Substitutions in a nanobody against a Rhodobacterales DUF6455 protein

The target is a DUF6455 domain-containing protein from Rhodobacterales.

Target sequence: MPIDFSVRPLGDPMHHFWLAQSMAKATGVDLVGAMQGGRIAQQDWADMITHCRGCAWAEGCAHWLDAQESGMADVPSDCVNAAVFTGLKT

Starting nanobody, numbered sequentially along the chain: QVQLQESGGGLVQAGGSLRLSCAASGNIFSLFQAGWYRQAPGKEREFVAGIFGRITSYADSVKGRFTISRDNAKNTVYLQMNSLKPEDTAVYYCAAAFRSDYGLYWGQGTQVTVSS

In silico complex, binder last:
Amino acid sequence: MPIDFSVRPLGDPMHHFWLAQSMAKATGVDLVGAMQGGRIAQQDWADMITHCRGCAWAEGCAHWLDAQESGMADVPSDCVNAAVFTGLKT
Amino acid sequence: QVQLQESGGGLVQAGGSLRLSCAASGNIFSLFQAGWYRQAPGKEREFVAGIFGRITSYADSVKGRFTISRDNAKNTVYLQMNSLKPEDTAVYYCAAAFRSDYGLYWGQGTQVTVSS
């Protein structure tokens, strides 16, 4: 039975949920405040997780996050959600 | 199947203006987020501007000079670049993510050259 190599595996949902939450924490994005203030909806957060699951930089992201010591880092350009996270920092 | 195509690059004198366009085509849903990135020779790619809904963001080096905008009916994202400087010279890339899809799509890039 041949394996269909054209099927691209997506990242684990729980792993990428933690990666995205960790990115917000490391870069100083207050996700709860942004949702309460109406800057993002819960569906937007769900879409961000979905995009993160397709990220080709996931292992690099995890290593980058492990190196962060404060919640003041600039959002990495390699993050698939960089536009949203950077926008929410202001 | 989604394709992003940048246009509007070229050669301009310092102090001049250019408007870049990034048109999305293929079987796409609505735009979720988009951004412009740039890479000069020998340098890492850097974030320039991003748009998500009404929220926009800019790198410090371009704030006040560049404006990102979008036209949802045309699935097109724009970067208006004013007061251009030689240090803005780079290949500019558009990137976008769409609702109900995975990951981020990238265009091929368009060259912007700002002469002294």
């Amino acid at each position: 039975m041949p394996i269909d190599f054209s099927v691209r595996p997506l990242g684990d949902p729980m792993h990428h949920f933690w990666l995205a939450q960790s990115m917000a924490k490391a870069t100083g994005v207050d996700l709860v405040g942004a949702m309460q203030g109406g800057r993002i909806a819960q569906q937007d957060w769900a879409d961000m997780i979905t995009h993160c699951r397709g990220c080709a930089w996931a292992e690099g992201c995890a290593h980058w996050l492990d190196a962060q010591e404060s919640g003041m880092a600039d959002v990495p350009s390699d993050c698939v959600n960089a536009a949203v996270f950077t926008g929410l920092k202001t | 199947q989604v394709q992003l195509q940048e246009s509007g690059g070229g050669l301009v004198q310092a102090g001049g203006s250019l408007r870049l366009s990034c048109a999305a085509s293929g079987n796409i849903f609505s735009l979720f987020q988009a951004g412009w990135y740039r890479q000069a020779p020998g340098k890492e790619r850097e974030f320039v501007a991003g748009i998500f809904g009404r929220i926009t963001s800019y790198a410090d080096s371009v704030k006040g000079r560049f404006t990102i905008s979008r036209d949802n009916a045309k699935n097109t994202v724009y970067l208006q670049m004013n007061s251009l400087k030689p240090e803005d010279t780079a290949v500019y890339y558009c990137a976008a993510a769409f609702r109900s899809d995975y990951g981020l799509y990238w265009g091929q890039g368009t060259q912007v050259t700002v002469s002294s």

All structures and changes in binding described here are predicted, not measured.

The first variant makes two binder substitutions, Gln33Phe and Arg99Lys. Gln33, in CDR1, hydrogen-bonds to the target's Asn81 and Val80 backbone, and Arg99, in CDR3, forms salt bridges with its Asp44 and Asp47. The predicted interface is far worse than that of the starting design. No reliable pose emerges. Lysine keeps the charge, but phenylalanine cannot make glutamine's hydrogen bonds, which may matter.

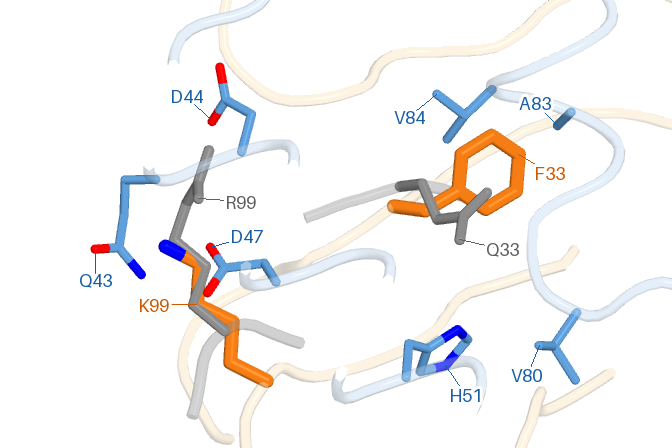
Gln33Phe and Arg99Lys near target Asp44, Asp47 and Val80, with old side chains gray, new ones orange and target residues blue. In every panel, a dashed line is a polar contact in that particular model; the description keeps to bonds found in a majority of the models.

Next come Phe32Ile and Arg99Thr. In CDR1, Phe32 lies against the target's Asp44, Asp47, Met48, His51 and Val84. Of the two designs, the starting one is predicted to be much the better binder. The variant finds no settled position, perhaps because threonine offers the aspartates no positive charge.

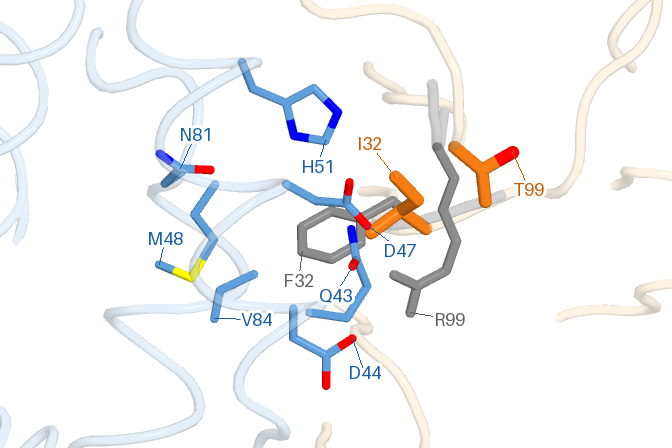
Phe32Ile and Arg99Thr, overlaid on the earlier pose, near target Asp44, Asp47 and His51.

Ile51Thr and Phe52Leu both fall in CDR2, where Ile51 grazes target Ala83 and Phe52 rests on Ile40, Asp44 and Val84. Predicted binding is greatly diminished. The model cannot place the variant reliably; leucine may cover this partly nonpolar patch less well than a ring.

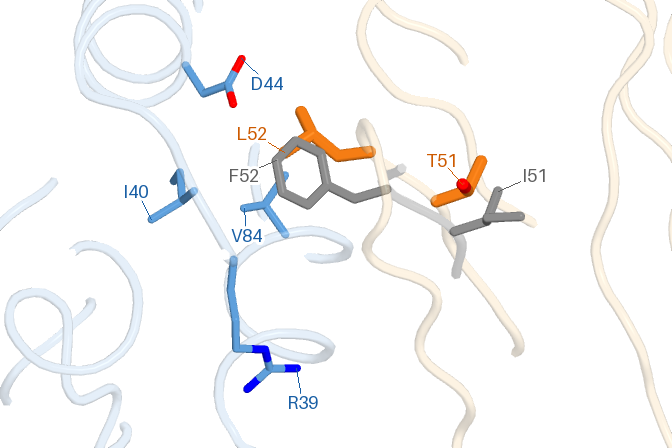
Phe52Leu and Ile51Thr beside target Ile40, Asp44 and Val84.

Phe52Thr removes that same ring, alongside Ser57Arg and Ala97Tyr. Ser57 touches target Thr86, and Ala97 touches His51. Should the binder carry all three, its affinity is expected to fall sharply. The pose is uncertain, and both lost packing and crowding by the larger residues are plausible causes.

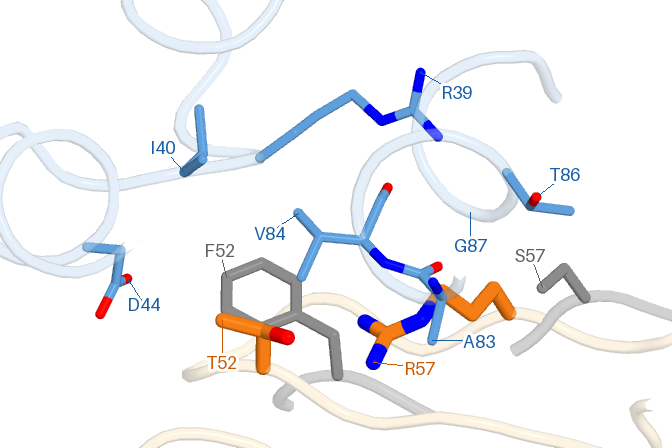
Ser57Arg and Phe52Thr near target Ile40, Val84 and Thr86.

Phe52Leu is then paired with Gly103Arg, at a CDR3 glycine that brushes target Thr50, His51 and Gly54. The pair is predicted to leave the binder holding the target far less tightly. No dependable complex is modelled. Leucine has now fared badly with different partners, which casts suspicion on it without isolating it.

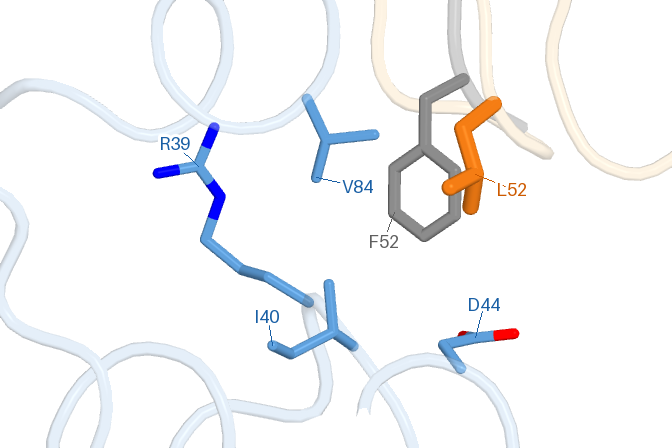
Phe52Leu beside target Ile40, Asp44 and Val84.

Phe32His changes the ring lying over target Met48 and His51, while Gly50Tyr adds a side chain where CDR2 just reaches Ala83. The interface is predicted to be much poorer than the starting one. With no trustworthy pose, either histidine's polarity or tyrosine's bulk could be responsible.

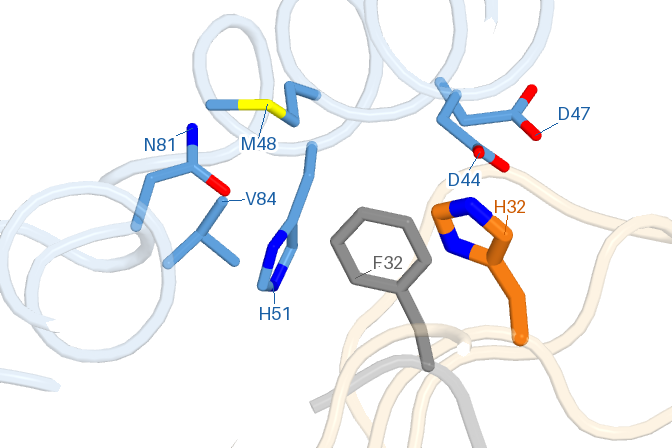
Phe32His near target Asp47, Met48 and His51.

Phe52Trp enlarges the ring on target Ile40 and Val84, and Arg99Lys shortens the partner of Asp44 and Asp47. Between this variant and the starting design, the prediction strongly favors the latter. The variant does not dock consistently, possibly because tryptophan is too large for the site.

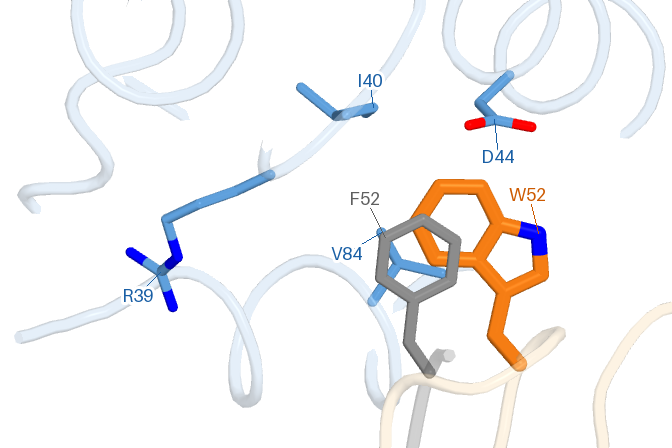
Phe52Trp beside target Ile40, Asp44 and Val84.

Phe52Tyr adds a hydroxyl to the same ring, and Arg99Phe replaces the residue bridging the target's aspartates. Modelled binding is heavily reduced. No convincing pose results, and the lost charge could explain this whether or not tyrosine fits.

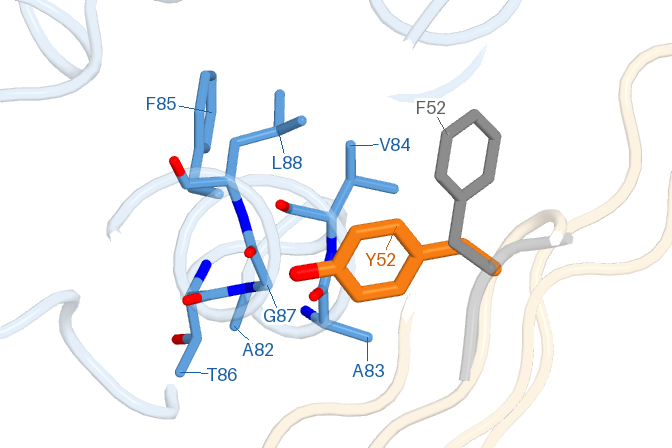
Phe52Tyr, overlaid on the earlier pose, with target residues Ala82 to Leu88.

Ala97Gly and Asp101Gly trim CDR3, where Ala97 rests on target His51 and Asp101 skims Thr50 and His51. With both in place, affinity is expected to rise, and this becomes the best design so far. Gly97 hardly reaches His51, but the Gly101 backbone hydrogen-bonds to it. Binder Phe47 gains packing on target Ser77 and Ala82, and binder Ser57 bonds to the Ala83 backbone, while binder Tyr37 leaves Ser77. The glycines may let the loop settle better, and removing a negative charge may suit this acidic surface.

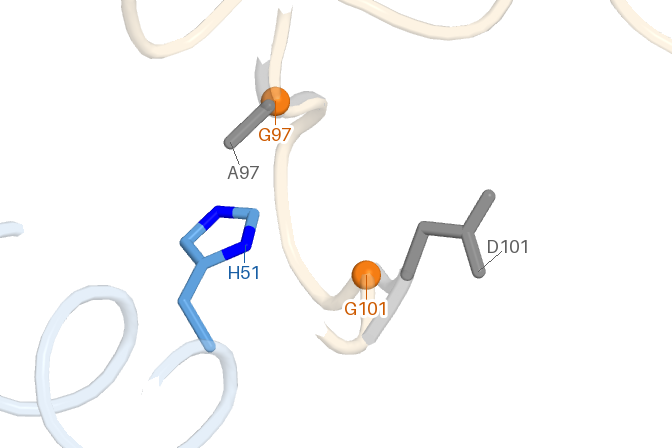
Asp101Gly and Ala97Gly near target His51.

On that background come Phe32Asn, at the ring spanning target Asp44, Met48 and His51, and Tyr102Phe, at a CDR3 residue lying on Leu10 and Thr50. The variant is predicted to bind less tightly and is set aside. Asn32 hydrogen-bonds to target Asp47 and His51, and Phe102 adds contact with Arg53. However, binder Gln33 and Phe98 lose their bonds to the target's Val80 backbone and His51, respectively. The new polar contacts apparently do not repay the lost bonds and packing.

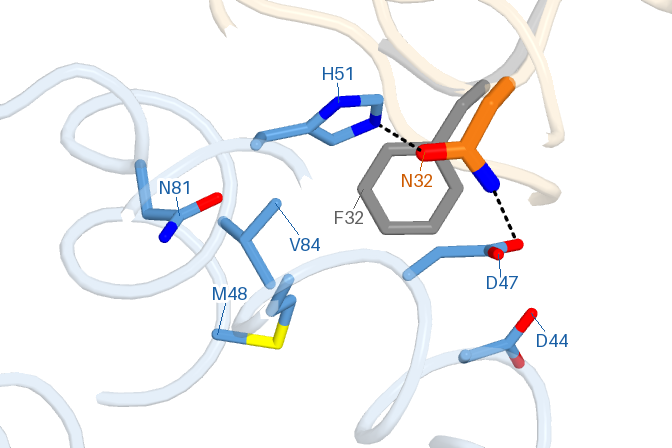
Phe32Asn near target Asp47, Met48 and His51.

Phe29Ser changes a CDR1 residue with no lasting target contact, and Phe32Ile again replaces the ring over target Met48 and His51. The predicted interface is better than that of the best design so far, and both are kept. Ser29 stays clear, while Ile32 touches only target Asp47 and His51. Binder Gln33, Phe52 and Ile55 gain packing on His51, Met48 and Leu88, respectively, although Gln33 leaves Val84 and Arg99 loses its bridge to Asp44. A smaller nonpolar residue may let its neighbors settle in, but Ser29 could also contribute.

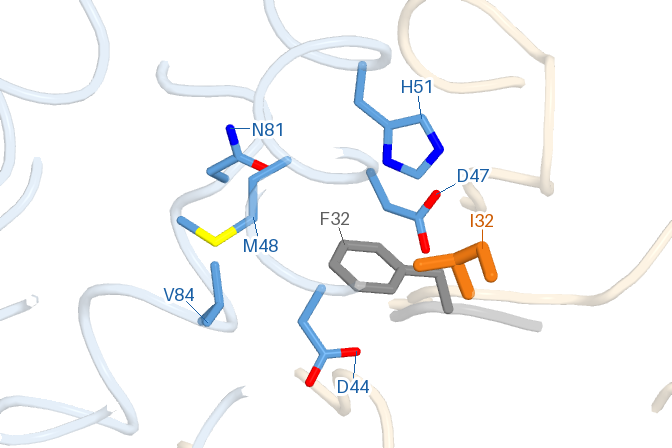
Phe32Ile near target Asp47, Met48 and His51.

Ile55Gly and Tyr102Asn shrink residues that cover target Gly87 and Leu88, and Leu10 and Thr50, respectively. Of the two designs, the best so far is predicted to bind far better. Gly55 makes no stable contact, Asn102 retains only Leu10, and binder Gly103 loses its backbone bond with target His51. The Arg99 bridge to target Asp44 returns, but seemingly cannot offset the lost nonpolar packing.

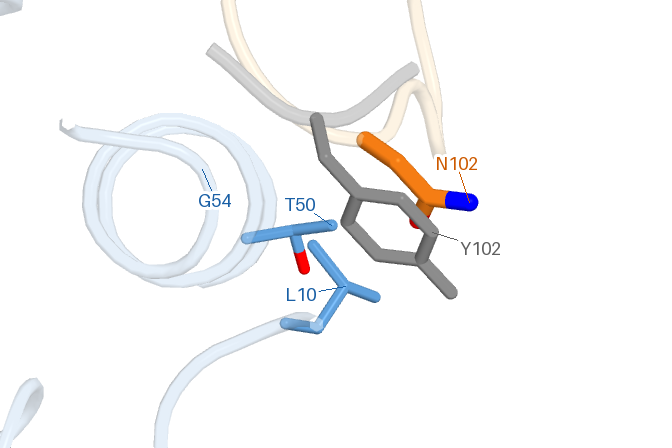
Tyr102Asn near target Leu10, Thr50 and Gly54.

Gln33Tyr and Arg99Tyr replace, respectively, a hydrogen-bond partner of target His51, Val80 and Asn81 and the salt-bridge partner of Asp47. Predicted binding drops steeply. No reliable pose is found; tyrosine probably reproduces neither glutamine's bonding geometry nor arginine's attraction to the acid.

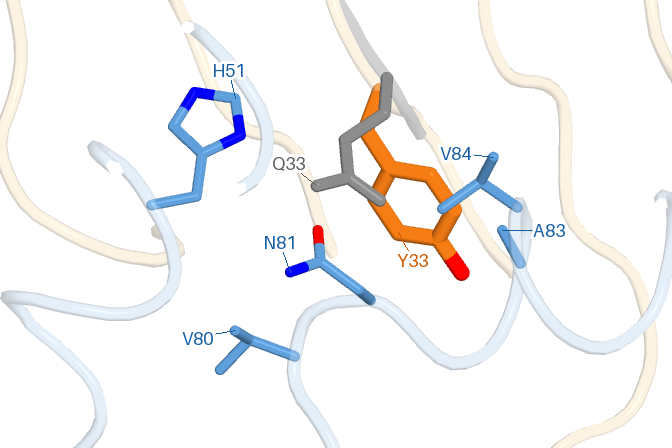
Gln33Tyr, overlaid on the earlier pose, near target His51, Val80 and Asn81.

Tyr58Phe, Arg99Lys and Gly101Arg come together. Tyr58 only grazes target Thr86, Arg99 pairs with Asp47, and Gly101 now merely brushes Thr50 and His51. Should the binder carry these, its affinity is predicted to rise, so all three are carried forward. Lys99 keeps the salt bridge, and Phe58 and Arg101 remain peripheral. The contacts do not explain the gain, though extra positive charge may help. Lysine's tolerance here suggests that its earlier partners, Phe33 and Trp52, were the problem.

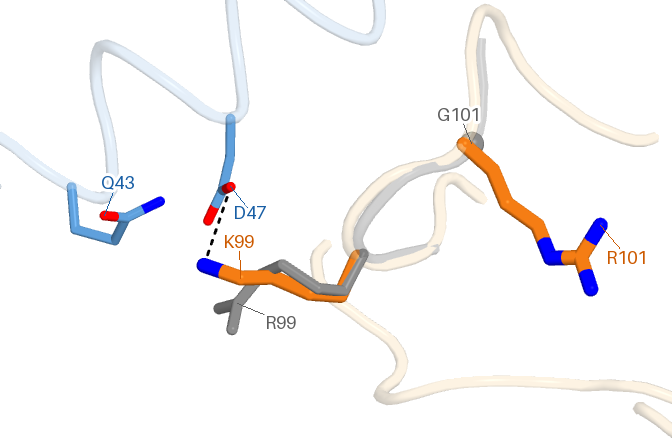
Arg99Lys and Gly101Arg with target Gln43 and Asp47.

Arg101Glu, Tyr102Phe and Leu104Arg all alter CDR3. Arg101 skims target Thr50 and His51, Tyr102 covers Leu10, Thr50 and Arg53, and Leu104 rests on Val80. Together the substitutions are expected to weaken binding greatly. Glu101 and Phe102 keep the old contacts, and Arg104 adds hydrogen bonds to the target's Ser77 and Cys79 backbone, but binder Phe47 loses its packing on Ser77 and Ala82. Arg104 may displace the framework, or an acid at 101 may be unfavorable.

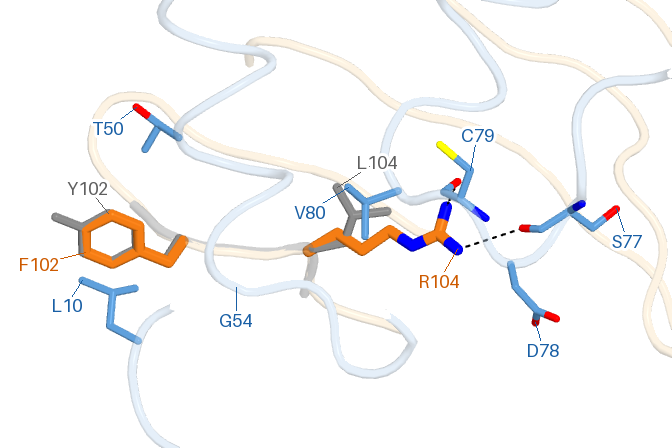
Tyr102Phe and Leu104Arg near target Leu10, Thr50, Ser77 and Val80.

Ile51Trp, Ile55Met and Gly97Asn replace a residue grazing target Ala83, one covering Gly87 and Leu88, and one just reaching His51. The predicted interface is far worse than that of the best design so far. The variant cannot be placed with confidence; added bulk at 51 or 97 may distort the loops.

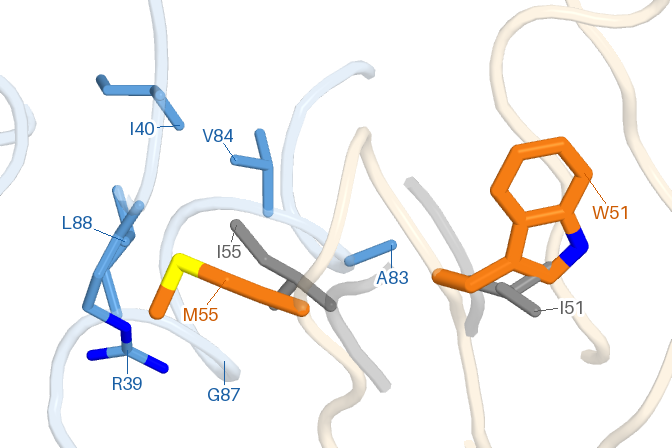
Ile55Met and Ile51Trp, overlaid on the earlier pose, near target Ala83, Gly87 and Leu88.

The best design overall carries Phe29Ser, Phe32Ile, Tyr58Phe, Ala97Gly, Arg99Lys and Asp101Arg. It has a confidently modelled interface and is predicted to bind far better than the starting nanobody.

Final sequence: QVQLQESGGGLVQAGGSLRLSCAASGNISSLIQAGWYRQAPGKEREFVAGIFGRITSFADSVKGRFTISRDNAKNTVYLQMNSLKPEDTAVYYCAAGFKSRYGLYWGQGTQVTVSS

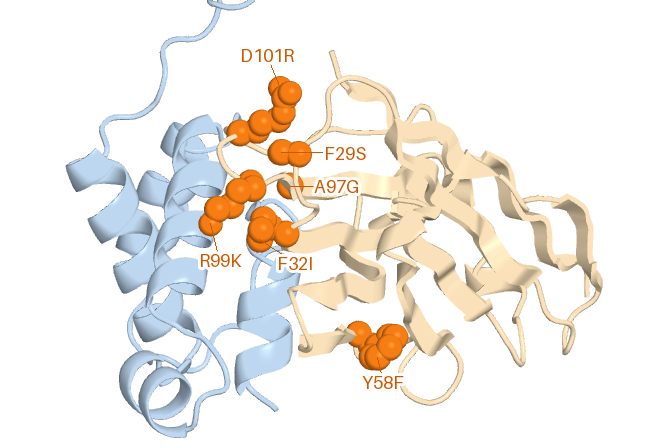
The final complex, with the target pale blue, the binder pale orange and the side chains that differ from the start as orange spheres.

For this target, the predictions favor a binder that surrounds His51, using nonpolar Ile32, the amide of Gln33, which also reaches target Asn81, and the backbones of Phe98 and Gly103. They favor a positive residue at binder position 99 opposite Asp47, and phenylalanine at 52 against Asp44, Met48 and Val84. Substantial side chains hold the edges, with binder Ile55 on Gly87 and Leu88, Tyr102 on Leu10, Thr50 and Arg53, and Leu104 on Val80. The framework contributes too, through Phe47 on the target's Ser77, Ala82, Ala83 and Thr86, and Arg45 paired with its Asp78.

The predictions argue against replacing Phe52, removing the charge at 99, or shrinking 55 and 102 together. They also disfavor rings at 33, polar residues at 32, bulk at 50 or 97, and probably an acid at 101. Every variant combines substitutions, so these preferences are inferences rather than isolated effects.